Q: The target is the bacterial sensor protein FixL.

Target sequence: MQANVDFKQLVEGAGDAIMVCNAQGAITLWNRAAERIFGFTEAEALGQSLDMIIPQRQRQRHWDGYQKTMETGITKYGADLLRVPALHKDGHTLSIAFTVSMLFSQSREVTGIVAIVRDETVRFAEERKLRARLQEAEATIKGDS

Starting minibinder: GFEIYFYGFPDPRAEAAVEETHRRHPGATPDEILDEAARILPNYDFYWFEDDDGNVIVYVRKRRQ

Folding the sequences together gives this model.
Amino acid sequence: MQANVDFKQLVEGAGDAIMVCNAQGAITLWNRAAERIFGFTEAEALGQSLDMIIPQRQRQRHWDGYQKTMETGITKYGADLLRVPALHKDGHTLSIAFTVSMLFSQSREVTGIVAIVRDETVRFAEERKLRARLQEAEATIKGDS
Amino acid sequence: GFEIYFYGFPDPRAEAAVEETHRRHPGATPDEILDEAARILPNYDFYWFEDDDGNVIVYVRKRRQ
């Protein structure tokens, strides 16, 4: 027997950001984690372009891929976990990992793209510190030889 | 000069292509380095972002098919 699940509560309570954009690229869903991670409230994000969280250099590539996905109904990377830079509302850099899926109409046209996003900014900073210390230790060992 | 970091755990060949290109061409821009890496490994997409500290963060994706 399947339990009743309140999907609104599930989306709002998720620890990762959940967002949806429509065929025109406008944000139509922005959960509580998206507010926390990116700094924009739902009221600020709804109806806006994802440009607000995409660094300028990456915008053209993003929208080219978005358009292709809307036209074809498939993504270049499938369900693979994707890693990209992003921007917080105050302008600082985020490192995010995410997957995408599509929403379809009853006539099987793509109507939106869903992203589920994990903020990896702290973890990536720690990873870089560890890699730098390992590289320093390896250089010292080589120098002693 | 600038420091290069990779986000995630890309294929070691992709890391090596970027690092070797940077070492061989110390005056090259990040765009020039990544264009060369993409020539070496044509099944990979490379792009970069400058973080708040001026480091070059490289992102690598292997294309499906």

A: All structures and outcomes here are computed, so each verdict reflects a prediction rather than a measurement.

Q: The first trial is R64K, in a binder loop. What does it do?

A: R64 forms a salt bridge with target D80, rests against Y77 and hydrogen-bonds to that tyrosine's backbone. With lysine, predicted binding is about the same, so the starting design remains the parent, the best so far. K64 makes no lasting target contact, which suggests that the arginine's interactions are dispensable.

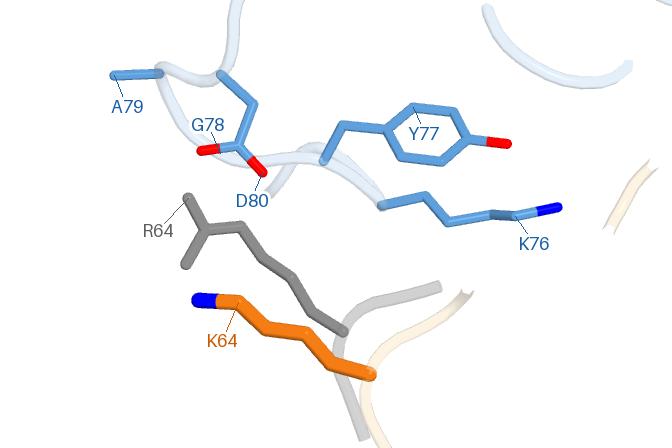
R64K near target K76, Y77 and D80, with the old side chain gray, the new one orange and target residues blue. Each close-up shows one of several predicted models, with close polar atoms joined by dashes; the text counts only contacts that most of the models share.

Q: What about R61N, on the binder's third strand?

A: The arginine lies against target Y77 and L82. The variant is a far better predicted binder and becomes the parent. N61 keeps both contacts and adds a hydrogen bond to the backbone of target R83. Binder Y59 also gains a hydrogen bond to target S95, while binder Y7 loses its own. A short, neutral amide probably suits this stretch of exposed backbone better than a long, charged side chain.

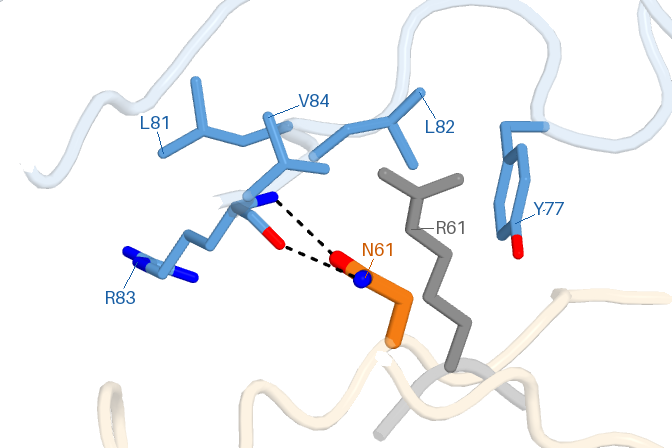
R61N beside target Y77, L82 and R83.

Q: How does F46W, on the second strand, fare?

A: Binder F46 hydrogen-bonds through its backbone to the target's R61. The swap underperforms in silico and is dropped. W46 keeps that bond, but binder D45 and R63 lose their packing against target Y77, and binder Y47 leaves target V84. The larger ring may disturb how the strand sits.

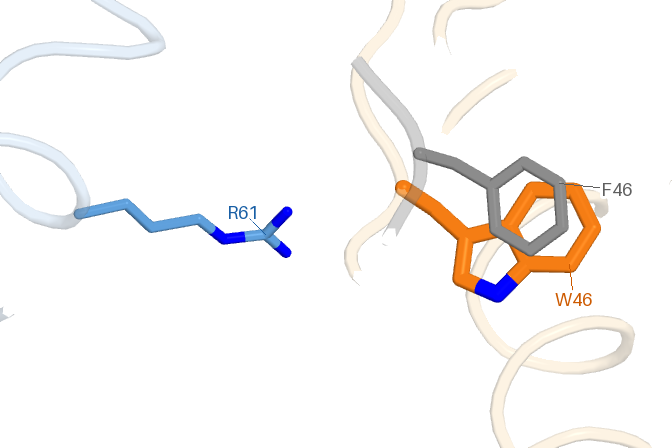
F46W with the target's R61.

Q: And N55D, on the third strand?

A: N55 only grazes target R128. The variant is level with the parent by the score and is not kept. D55 does form a salt bridge with R128, but the cost of pulling charged groups away from water may offset their attraction.

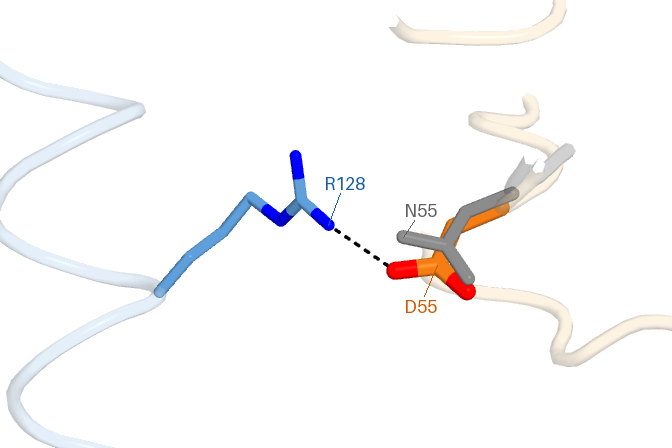
N55D next to target R128.

Q: What happens with D31E, in the binder's second helix?

A: In the parent, D31 makes only glancing contact with target R57. Predicted binding is essentially unchanged, and the parent stays. Glutamate carries the same charge on a longer arm, yet it too merely brushes R57.

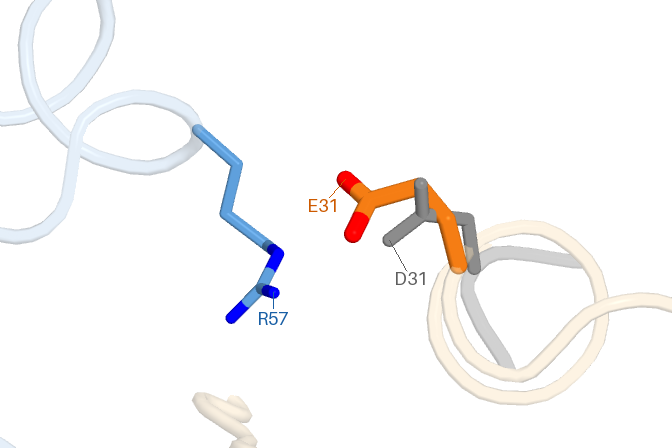
D31E near target R57.

Q: Y59M replaces a ring on the third strand with a flexible chain. What follows?

A: Y59 lies across target R83, V84, P85 and S95 and hydrogen-bonds to S95. The two designs perform alike in silico, so tyrosine stays. Methionine covers the same residues without the hydrogen bond, suggesting that covering this surface matters more than the hydroxyl does.

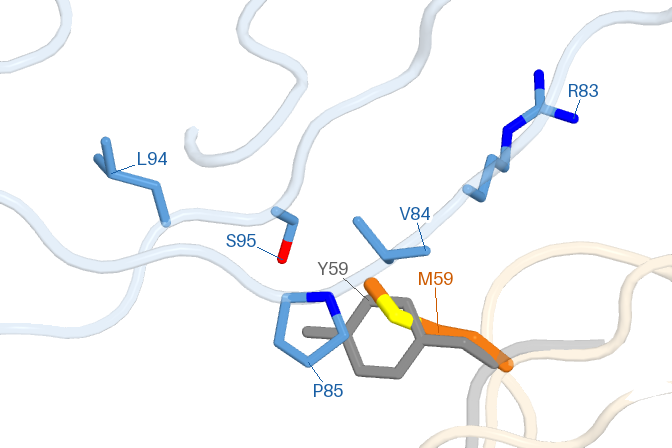
Y59M with target R83, V84, P85 and S95.

Q: Back at binder position 61, what does N61Y do?

A: N61 touches target Y77 and L82 and bonds to the R83 backbone. Tyrosine gives a poorer predicted binder and is set aside. It preserves those interactions, but binder F46 loses its bond to target R61, and binder Y47 loses contact with target Q58 and V84. Making room for the ring may displace the neighboring strand.

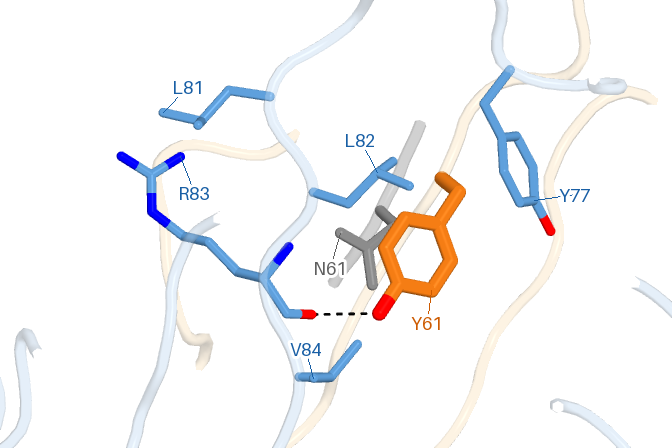
N61Y beside target Y77, L82 and R83.

Q: G8Q adds a side chain to a binder loop. How does it compare?

A: G8 scarcely reaches target R83. Predicted binding holds steady, and the swap is not carried forward. Glutamine settles against R83, so there appears to be room here, though little reward for filling it.

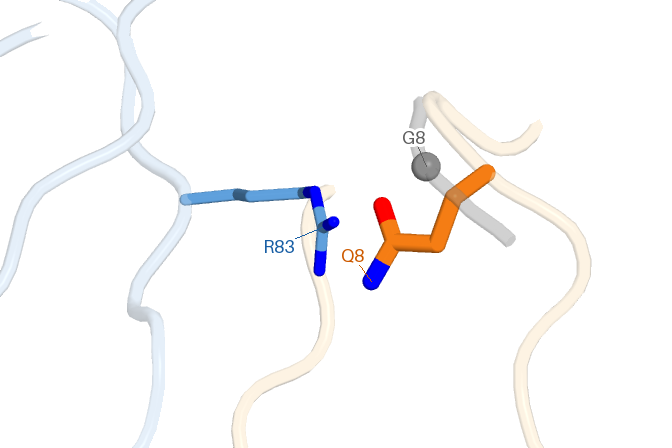
G8Q next to target R83.

Q: What about F46D, on the second strand?

A: F46's link to the target is its backbone bond to target R61. The variant is inferior by the score, so phenylalanine stays. That bond survives, while binder R63 and R64 lose packing against target Y77 and D80, respectively. The direct contact doesn't explain the result. Since tryptophan also falls short, phenylalanine's size and shape may support the binder's own structure.

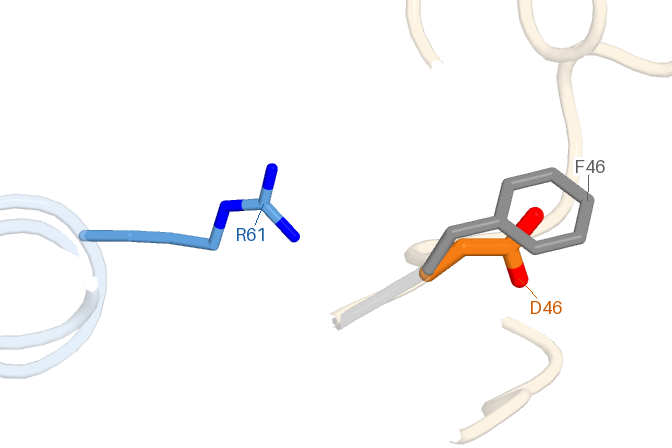
F46D with the target's R61.

Q: And next door in the binder, Y47R?

A: Y47 sits against target Q58, R61 and V84. Predicted binding is weaker with arginine, and the parent stands. R47 still reaches target Q58 and R61, but it loses V84 and brings its positive charge close to that of R61. Repulsion is a likely cause.

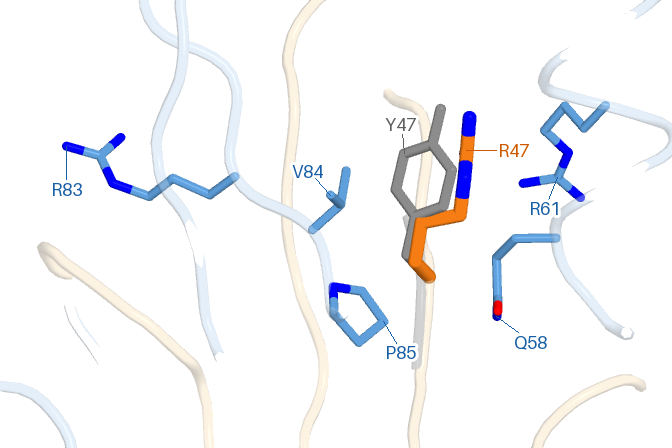
Y47R among target Q58, R61 and V84.

Q: What comes of K62M, on the third strand?

A: K62 only skims target Y77 and D80. The variant is neither a better nor a poorer predicted binder, so lysine remains. Methionine is just as peripheral, which probably explains why removing the charge matters little.

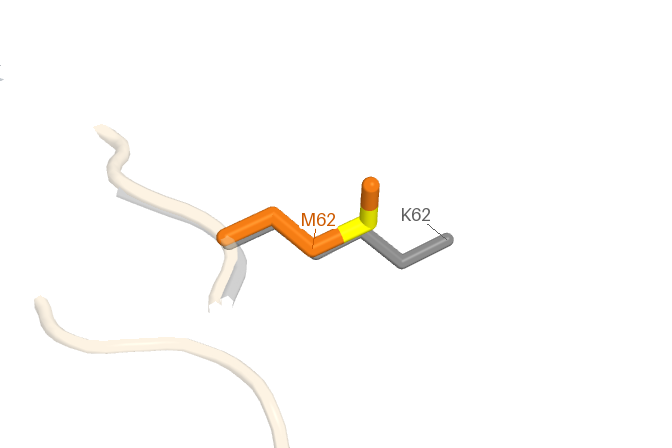
K62M, with no target residue near enough to be drawn.

Q: How does N61F in the binder turn out?

A: The asparagine contacts target Y77 and L82 and has its hydrogen bond to the R83 backbone. Phenylalanine underperforms in silico and is not kept. It touches Y77, L82 and also V84, but its ring cannot make that bond. The hydrogen bonds from binder F46 to target R61 and from binder Y59 to target S95 disappear too. As with tyrosine, the ring seems too bulky.

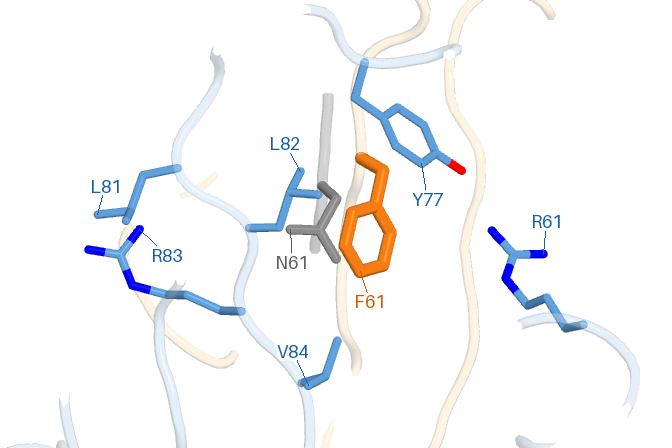
N61F beside target Y77, L82, R83 and V84.

Q: Y7F removes a hydroxyl from a binder loop. What is the effect?

A: Y7 nestles among target R83, S95, E120 and F124, hydrogen-bonding to E120. Predicted binding is stronger with phenylalanine, and this becomes the parent. F7 gives up the hydrogen bond, keeps those neighbors and adds target I96. A plain ring may sit more comfortably by the nonpolar I96 and F124, where burying a hydroxyl could cost more than its bond returns.

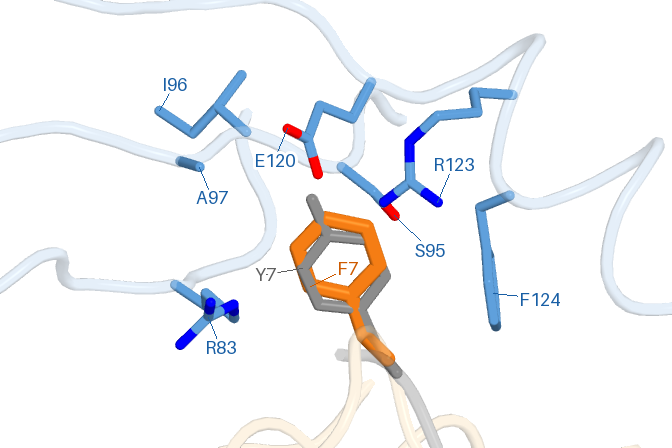
Y7F among target R83, S95, I96, E120 and F124.

Q: On that parent, what does N61D do?

A: Binder N61 still meets target Y77 and L82 and the backbone of R83. The aspartate variant is a far poorer predicted binder and is discarded. D61 retains all of this, including the hydrogen bond, and also presses against R83, so the contacts don't account for the drop. With shape nearly unchanged, charge is the likely cause: a partly buried carboxylate is costly to strip of water.

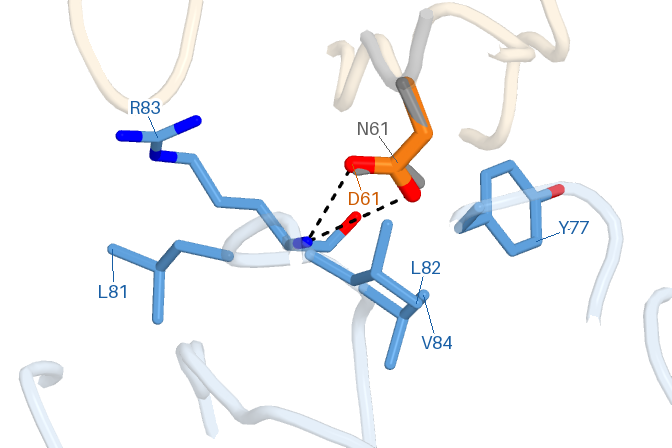
N61D beside target Y77, L82 and R83.

Q: What about Y47T, on the second strand?

A: The tyrosine leans on target Q58, R61 and V84. Threonine roughly ties with it by the score, leaving the parent in place. T47 touches only Q58 and hydrogen-bonds to it. The ring thus seems optional, which fits the idea that arginine's trouble here is its charge.

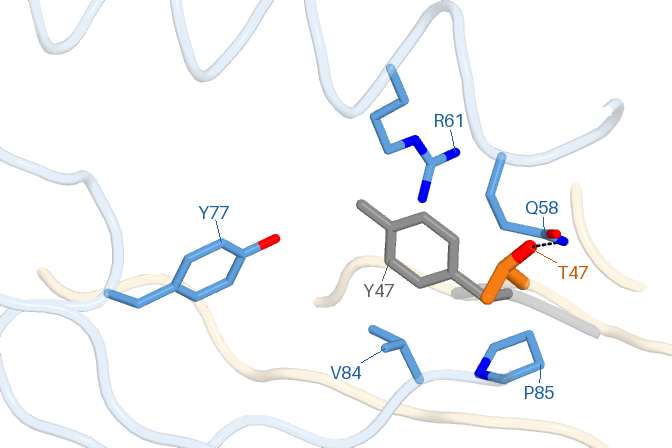
Y47T with target Q58, R61 and V84.

Q: Further along that strand, how does F49S do?

A: F49 rests on target P85 and T93. The serine variant outperforms the parent in silico and takes its place. S49 touches only P85, but binder Y47 now reaches P85 too and hydrogen-bonds to target R61, while binder R63 regains target Y77. Removing the ring may let the strand settle more favorably against the target.

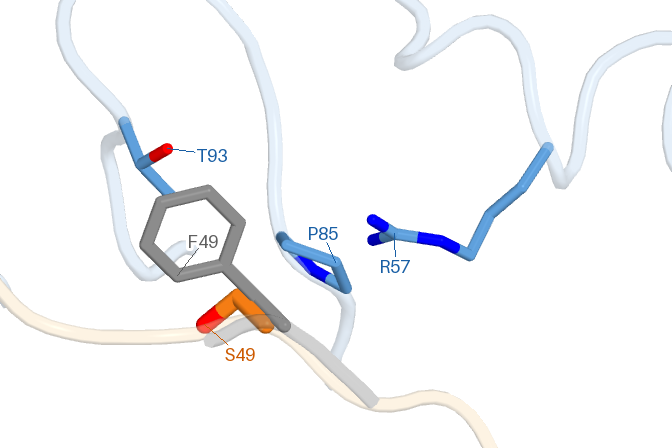
F49S near target R57, P85 and T93.

Q: And E19L, in the binder's first helix?

A: E19 has no consistent contact with the target. Predicted binding is much the same, and the swap is not adopted. L19 makes no lasting contact either. Binder Y47 loses its hydrogen bond to target R61, hinting that this bond alone counts for little.

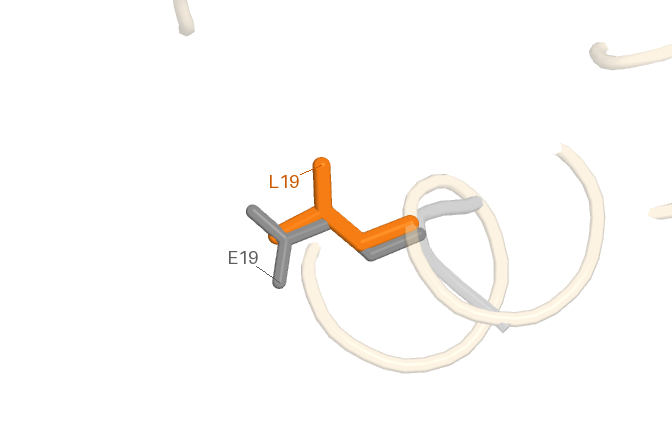
E19L, with no target residue close enough to show.

Q: Which design comes out best overall?

A: The one carrying R61N, Y7F and F49S. It is a far better predicted binder than the start, and its interface is modelled with confidence.

Final sequence: GFEIYFFGFPDPRAEAAVEETHRRHPGATPDEILDEAARILPNYDFYWSEDDDGNVIVYVNKRRQ

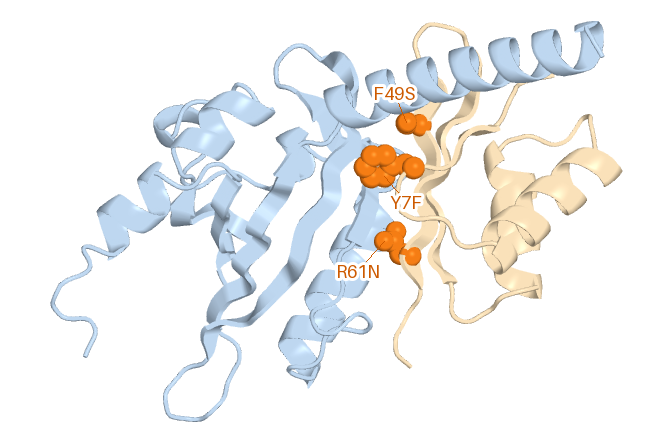
The final complex, with the target pale blue, the binder pale orange and side chains that differ from the start as orange spheres.

Q: So what does this target want from a binder?

A: The predictions favor an interface built on the binder's second and third strands and the loop holding position 7. Binder position 61 is the most sensitive of those tried. It wants a compact, neutral side chain that can hydrogen-bond to the backbone of target R83, and asparagine beats both the charged and the aromatic alternatives. Position 7 favors a nonpolar ring against target I96 and F124, and position 49 favors small serine over phenylalanine beside target P85.

Binder position 46 does best as phenylalanine. Position 47 accepts tyrosine or threonine, and position 59 accepts tyrosine or methionine to cover target R83 through P85. Swaps at the fringe, even one that adds a salt bridge, change predicted binding little.

In the binder, the predictions argue against charge or bulk at 61, tryptophan or aspartate at 46, and a positive charge at 47, next to the target's R61.